# A nanobody against a Pseudomonadota antibiotic biosynthesis monooxygenase

The target is an antibiotic biosynthesis monooxygenase from Pseudomonadota.

Target sequence: MTTMVTLEFPMKDGMQSGFLELLGGALADTRAFDGCIKVETFSETDGSSVLLVEHWKSRKHQEAYFQWRIETGLVALIEPYMAGAPITKYYEIRAE

Starting nanobody, numbered sequentially along the chain: EVQLVESGGGLVQAGGSLRLSCVASGITEDIDYMAWYRQPPGNERDWVATIYYDALFYADSVKGRFTVSRDNAKNTLYLQMNSLEPEDTATYYCWDEDENIWGQGTLVTVSS

Computed backbone of the complex, before any changes:
């Protein structure tokens, strides 16, 4: 049911700070989107990546959100910052 | 079973063009997330270009010269390579994210 999702954004050299600023403008809409429970942002200390850890009511809620981002153009805006495409992984929350 | 087969490599002079193809057999959905990588002789495999839904991503070294595209009717990913330089000499591989599989590669040699 509840799904944890990681998005890792590989950063071009020197681009992490600008990317974090872009995320700061975007994540309010992420947090407001139907099914979003929590979003946390982590920056790798050497500047090489940014990691989002997201909690959603379901995988389908996150997929609907991502479709909306594709349709509204955010994915195209991140390209200048990226050393490669984002890496997405889906995790089940465990009781251990 | 999904298999990836690259083709279109060969010998070309600097300044020339080639188009690589990657046919994804066994795929039942549109190409949403696939990439090209290359391995220069004696070096690590380097990322070249990615198709990611409606977005295209390029390494700085190829931006403006290479174009990635797809034809979903043919289950084929393309890499159009223009203004080729000797530094583009490598074995080119396609990669499918969904299955995390690689093709066997196609060799591109750019002579000066």
């Amino acid at each position: 049911m509840t799904t944890m999702v990681t998005l890792e954004f590989p950063m071009k050299d020197g681009m992490q700070s600008g990317f974090l600023e872009l995320l700061g403008g975007a994540l309010a809409d992420t947090r407001a989107f139907d099914g979003c429970i929590k979003v946390e942002t982590f920056s790798e200390t050497d500047g090489s990546s940014v990691l989002l850890v997201e909690h959603w009511k379901s995988r389908k809620h996150q997929e609907a959100y991502f479709q909306w981002r594709i349709e509204t153009g955010l994915v195209a805006l991140i390209e200048p910052y990226m050393a490669g495409a984002p890496i997405t992984k889906y995790y089940e929350i465990r009781a251990e | 079973e999904v298999q990836l087969v690259e083709s279109g490599g060969g010998l070309v002079q600097a300044g020339g063009s080639l188009r690589l193809s990657c046919v994804a057999s066994g795929i039942t959905e549109d190409i949403d997330y696939m990439a090209w990588y290359r391995q220069p002789p004696g070096n690590e495999r380097d990322w070249v270009a990615t198709i990611y839904y409606d977005a295209l991503f390029y390494a700085d070294s190829v931006k403006g010269r290479f174009t990635v595209s797809r034809d979903n009717a043919k289950n084929t990913l393309y890499l159009q390579m223009n203004s080729l330089e000797p530094e583009d000499t490598a074995t080119y591989y396609c990669w499918d994210e969904d299955e995390n599989i690689w093709g066997q590669g196609t060799l591109v040699t750019v002579s000066s």

All the structures and outcomes described here are computed predictions, and none comes from an experiment.

## CDR2 and the target's helices

We begin with Y52→W and A55→V together in the binder, and the predicted verdict is a loss. Y52 lies against the target's helical residues F66 and V75 and its loop residues A85 and P86, while binder A55 just grazes V75. With both enlarged, the variant cannot be placed reliably. Crowding is plausible, though we cannot say which mutation is responsible. The starting design remains the current lead.

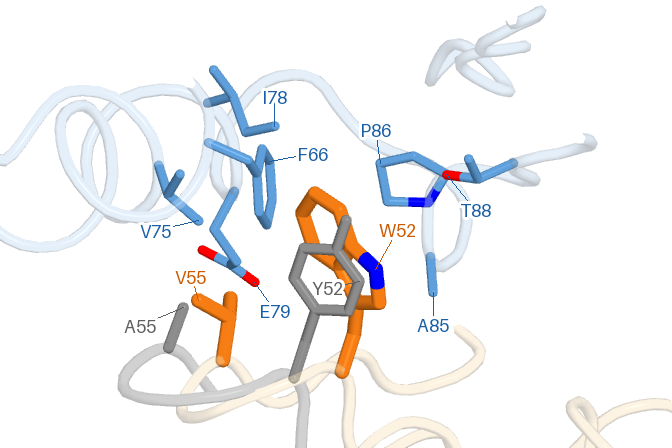
Y52→W and A55→V near target F66, V75, A85 and P86, with old side chains gray, new ones orange and target residues blue. The close-ups each come from a single predicted structure, whose polar contacts are dashed; the text follows the consensus of the predictions, so the two can differ.

F57→H in the binder is expected to lower affinity. F57 rests against target E79, M82 and A85, where a helix gives way to the loop, and with histidine no dependable binding mode emerges. A smaller, more polar ring is probably a poorer match for this largely nonpolar surface.

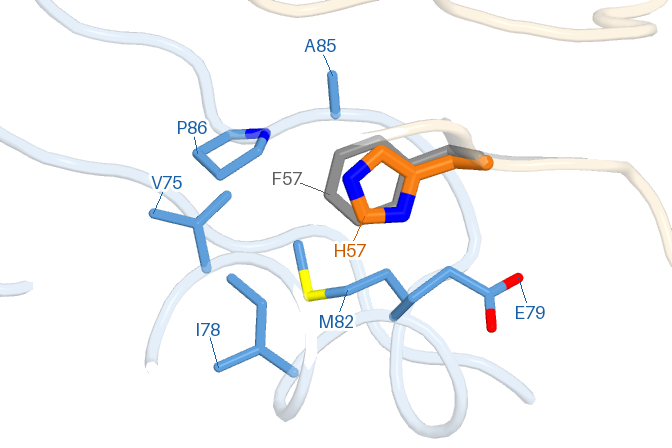
F57→H overlaid on the earlier pose, beside target E79, M82 and A85.

Once L56→Y is made, the predicted interaction stays about the same. Leucine and tyrosine alike only brush target E79, so the new ring seems to have little to engage. Binder F57 picks up target G84 and P86 to no clear benefit, and we keep the leucine.

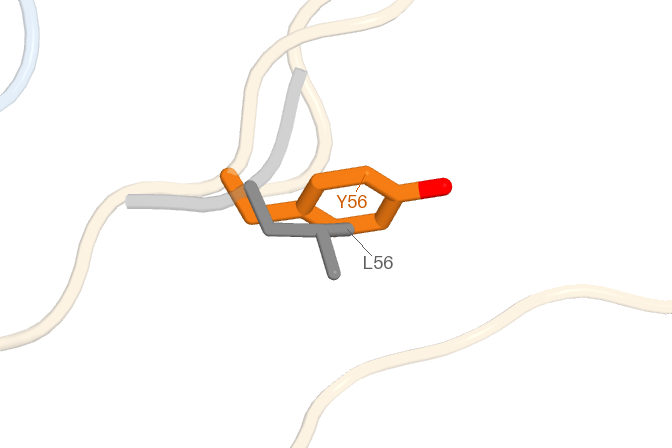
L56→Y, with no target residue near enough to be drawn.

For Y52→F, the predicted verdict is a gain. Phenylalanine retains the tyrosine's contacts with target F66, V75, A85 and P86. The hydroxyl had no evident hydrogen-bond partner on the target, so removing it may spare the cost of burying a polar group. Binder F57 gains target G84, while framework W47 and CDR2 T50 lose their packing against the same loop. This variant becomes the current lead.

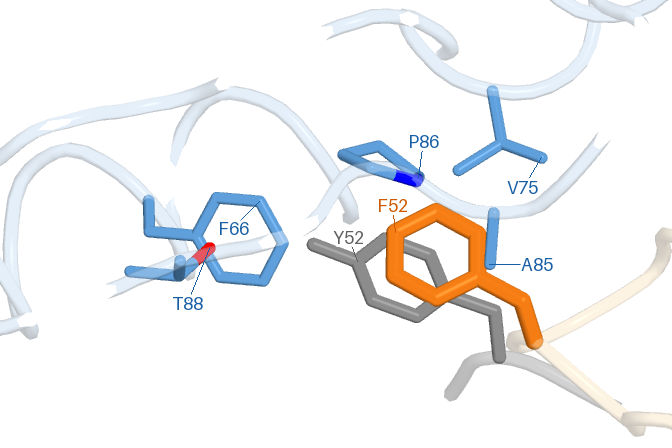
Y52→F among target F66, V75, A85 and P86.

F52→M is expected to weaken binding. The phenyl ring's contacts with target F66, V75, A85 and P86 give way to an uncertain placement of the binder. Methionine is hydrophobic too, so the site seems to ask for the flat, rigid shape of the ring as well. F52 stays.

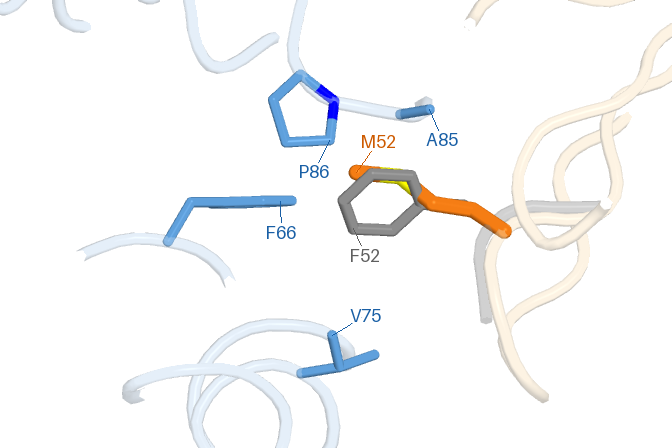
F52→M overlaid on the earlier pose, near target F66, V75, A85 and P86.

## CDR2, CDR3 and the target's loop and strand

Once F57→W and D98→F are made, the predicted interaction is badly undermined, and no credible pose remains. In the current lead, F57 runs along the target loop from M82 to A85, whereas D98 in CDR3 has no consistent partner. The tryptophan alters an established contact and is the likelier suspect, but this pair cannot separate the two.

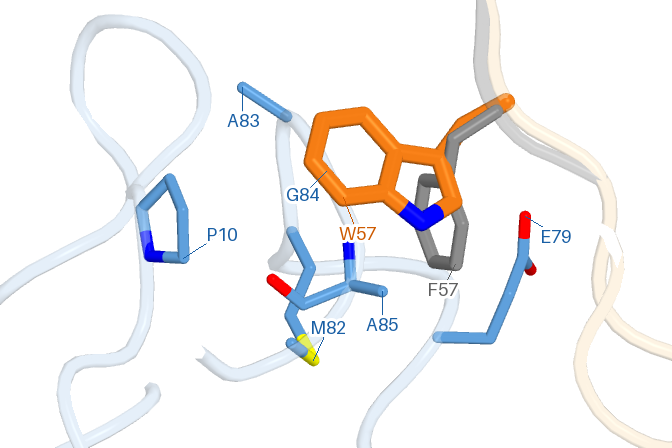
F57→W overlaid on the earlier pose, along target M82, A83, G84 and A85.

With T50→I, the predicted verdict is a heavy loss. T50 makes only glancing contact with target A85, yet the isoleucine variant fails to settle on the target. So light a contact does not explain the result. There may be no room for a longer side chain, or the hydroxyl may help to organize the binder itself.

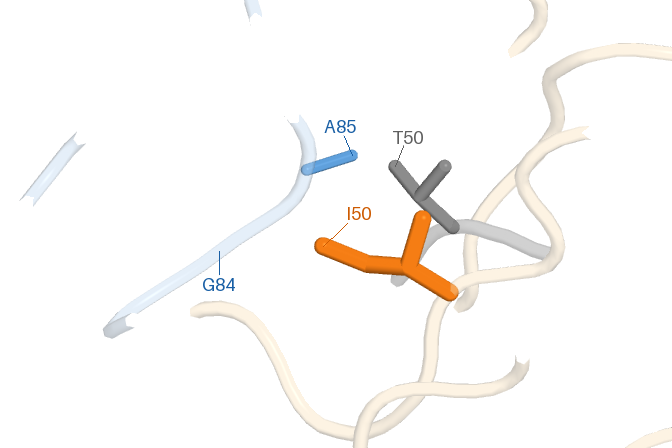
T50→I next to target G84 and A85.

F57→W combined with N100→D is expected to lower affinity sharply. Binder N100 has no lasting contact with the target, while F57 covers the M82 to A85 stretch, and again the complex cannot be modelled with confidence. Suspicion grows around the tryptophan, which both pairs share, although the added charge could contribute.

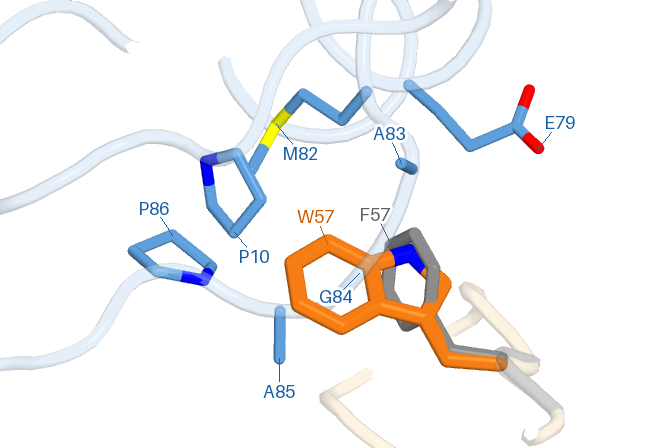
F57→W overlaid on the earlier pose, near target E79 and the loop from M82 to P86.

Once E97→Q and D98→F are made in CDR3, the predicted interaction is strengthened. Neither acidic residue engaged the target steadily. Now Q97 hydrogen-bonds to the backbone of target T88, in a strand, while F98 leans on target F66 and makes a backbone hydrogen bond with target R59. Binder T50 regains target A85 as Y33 lets it go.

Removing negative charge may also help against an acidic target, but we cannot divide the credit between the mutations. Both go forward in the current lead, and D98→F is evidently not harmful in every setting.

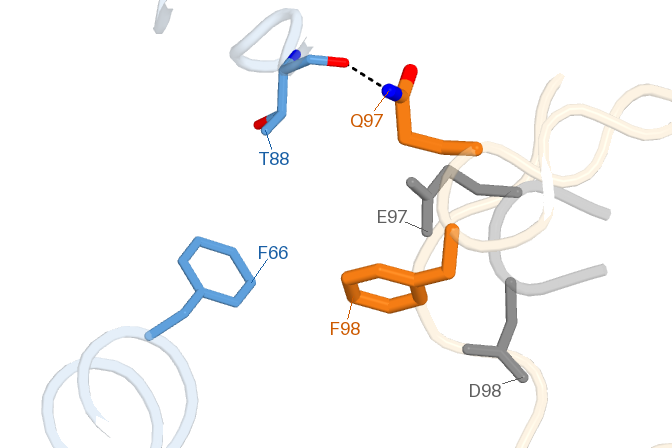
E97→Q and D98→F with target F66 and T88.

For Q97→L, the predicted verdict is a large loss, with no trustworthy pose. Leucine is close to glutamine in size but has no amide to offer the backbone of target T88. A neutral polar group seems to suit the edge of this strand better than a hydrocarbon, so Q97 stays.

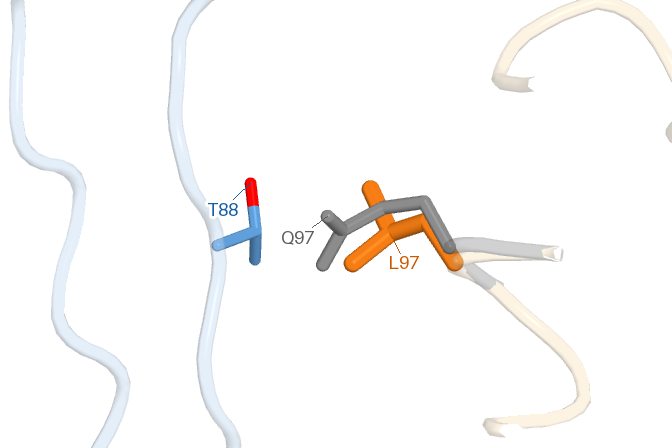
Q97→L overlaid on the earlier pose, beside target T88.

F57→W on its own is expected to cut affinity severely. Phenylalanine sits against target M82, G84 and A85, whereas tryptophan leaves the binder's position unresolved. This mutation is therefore enough to do the damage, perhaps because the larger indole cannot lie against the loop without disturbing the rest of the interface.

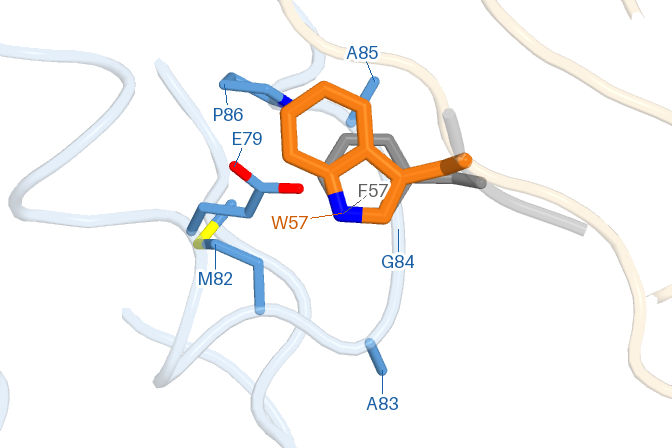
F57→W beside target E79, M82, G84 and A85.

## CDR1 and the neighbouring loops

Once Y33→D and D54→G are made, the predicted interaction is much weaker and the pose becomes unreliable. Y33 in CDR1 both lies against target P86 and hydrogen-bonds to its backbone, while binder D54 has no stable contact. Trading that ring for a short, charged side chain is the obvious concern, though glycine could also loosen CDR2.

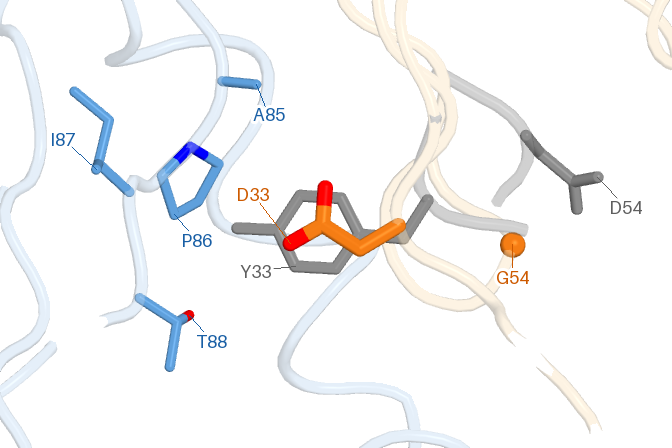
Y33→D and D54→G, with target A85, P86, I87 and T88.

With A55→E, the predicted verdict is a severe loss. In the current lead A55 sits against target E79, so glutamate would bring like charges together and add bulk at close quarters. Either could explain why no convincing complex forms.

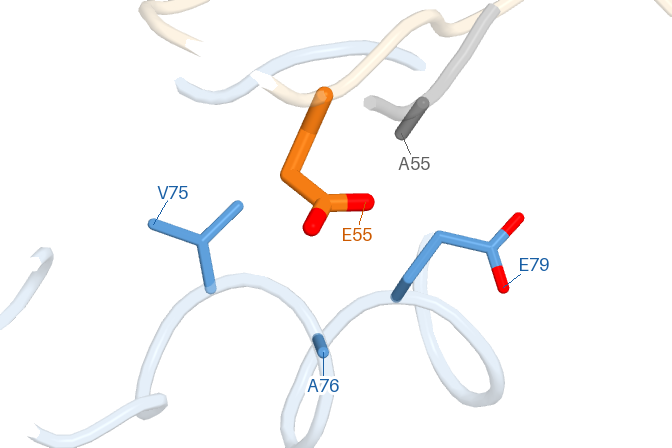
A55→E facing target V75, A76 and E79.

F52→G with F57→W is expected to reduce affinity greatly, and the binder moves to a different pose. W57 spreads over target E79 and M82 to A85, with a hydrogen bond to the M82 backbone. G52, however, merely skims E79, abandoning target F66, V75, A85 and P86.

Binder Y33 gives up its hydrogen bond to target P86 and moves to V75, E79 and A85, while T50 loses target A85 and Q97 loses target T88. The new contacts apparently cannot replace the old ones, and opening space at position 52 does not rescue the tryptophan.

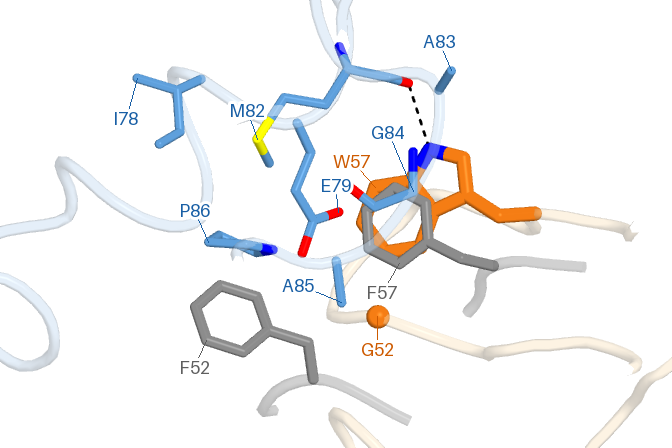
F52→G and F57→W, with target E79 and the loop from M82 to P86.

Once Y33→W and F98→Y are made, the predicted interaction is roughly preserved. W33 keeps target P86 and reaches F66, but lacks the tyrosine's backbone hydrogen bond. Y98 only grazes target R59 and Q67, giving up the phenylalanine's hold on R59 and F66, and binder Q97 loses its bond to target T88. Extra aromatic packing may offset these losses, which also suggests that none of those hydrogen bonds is indispensable. The current lead is unchanged.

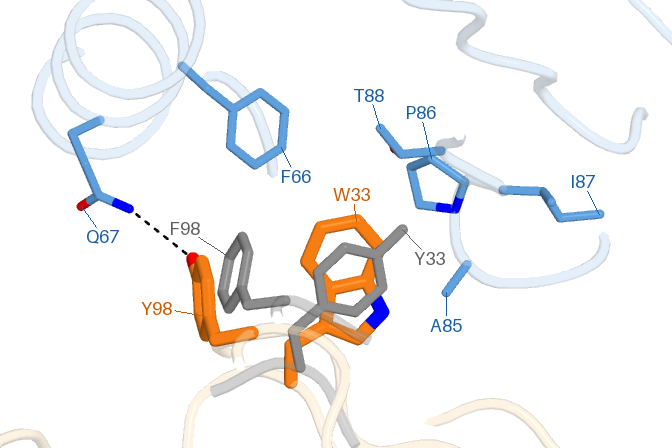
Y33→W and F98→Y near target F66, Q67, P86 and T88.

## The CDR2 face around target F66

For Y53→L in CDR2, the predicted verdict is a gain, and the pose shifts. Y53 lay against target I70 and V75, whereas L53 sits further back along the helix, on E63 and F66. Binder Y33 exchanges its bond to the target P86 backbone for hydrogen bonds to E63 and Y90, and rests on T88. Binder F52 releases target V75 and A85.

The smaller side chain seems to let the whole nanobody reseat, so the benefit may lie as much with Y33 as with the leucine. This variant becomes the current lead.

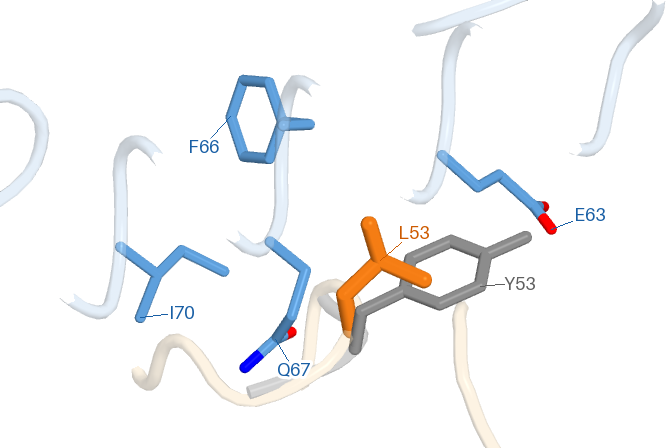
Y53→L with the old binder overlaid on the new pose, near target E63, F66, Q67 and I70.

F57→W in this new pose is expected to lower affinity steeply. Tryptophan touches the same target residues as phenylalanine, V75, E79, A85 and P86, so the local contacts do not explain it. Elsewhere, binder W47 gains target A85, but Y33 loses target T88 and Y90, and F52 loses target P86. The larger ring may lever those neighbours out of place.

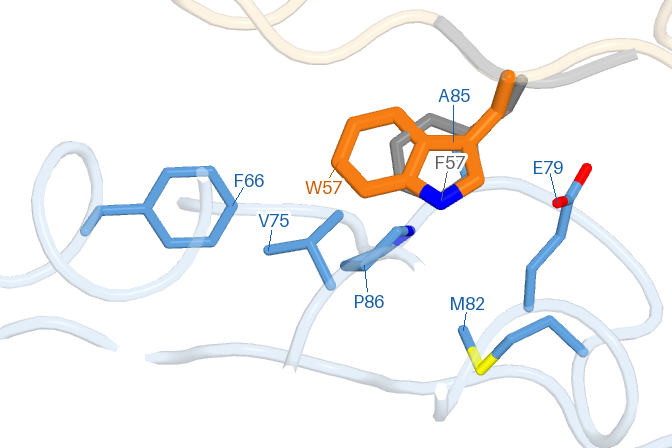
F57→W among target V75, E79, A85 and P86.

Once F52→Q is made, the predicted interaction is weakened. F52 nestles among target F66, P86 and T88. Glutamine keeps F66 and adds a hydrogen bond to the P86 backbone, but loses the other packing. Binder Y33 and F98 also slip off target T88, and F57 off target E79. The hydrogen bond appears to be poor compensation for the ring, and F52 stays.

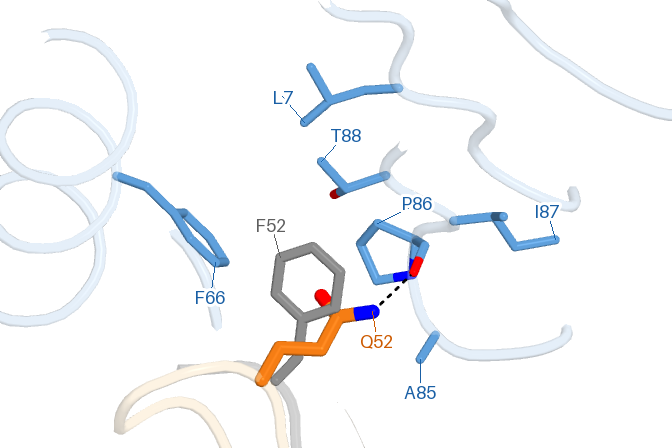
F52→Q near target F66, P86 and T88.

## The assembled complex

The best design carries Y52→F, Y53→L, E97→Q and D98→F. It is predicted to bind far better than the starting nanobody, with moderate confidence in the modelled interface.

Final sequence: EVQLVESGGGLVQAGGSLRLSCVASGITEDIDYMAWYRQPPGNERDWVATIFLDALFYADSVKGRFTVSRDNAKNTLYLQMNSLEPEDTATYYCWDQFENIWGQGTLVTVSS

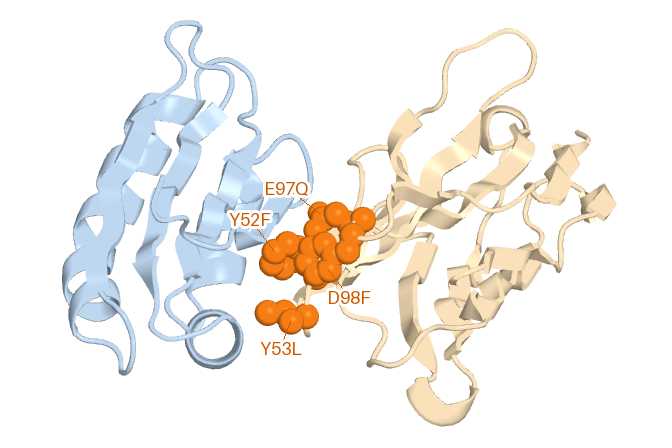
The whole final complex, with the target pale blue, the binder pale orange and the side chains that differ from the start as orange spheres.

## What the target wants

The predictions favor compact hydrophobic side chains at the centre of the interface. Phenylalanine is the best residue tried at binder position 52, against target F66, P86 and T88, and at position 57, against target V75, E79, A85 and P86. Leucine is preferred to tyrosine at 53, beside target E63 and F66. Small residues suit the neighbouring positions, with T50 against target A85 and A55 against target I70.

Toward the target's strand, the predictions favor aromatic rings and neutral polar groups. Binder Y33 hydrogen-bonds to target E63 and Y90, Q97 meets the T88 backbone, and F98 lies against R59, T88 and Y90. Tryptophan at 33 with tyrosine at 98 is tolerated in the earlier pose. Around the rim, binder E29, D60 and K63 form salt bridges with target R59, K12 and E79 respectively, and binder D54 hydrogen-bonds to target Q67, though no variant isolates their contributions.

In the binder, the predictions argue against tryptophan or histidine at 57, flexible replacements for the ring at 52, isoleucine at 50, glutamate at 55 and leucine at 97. A larger side chain or an extra hydrogen bond appears to be worth having only if the rest of the binder stays well seated.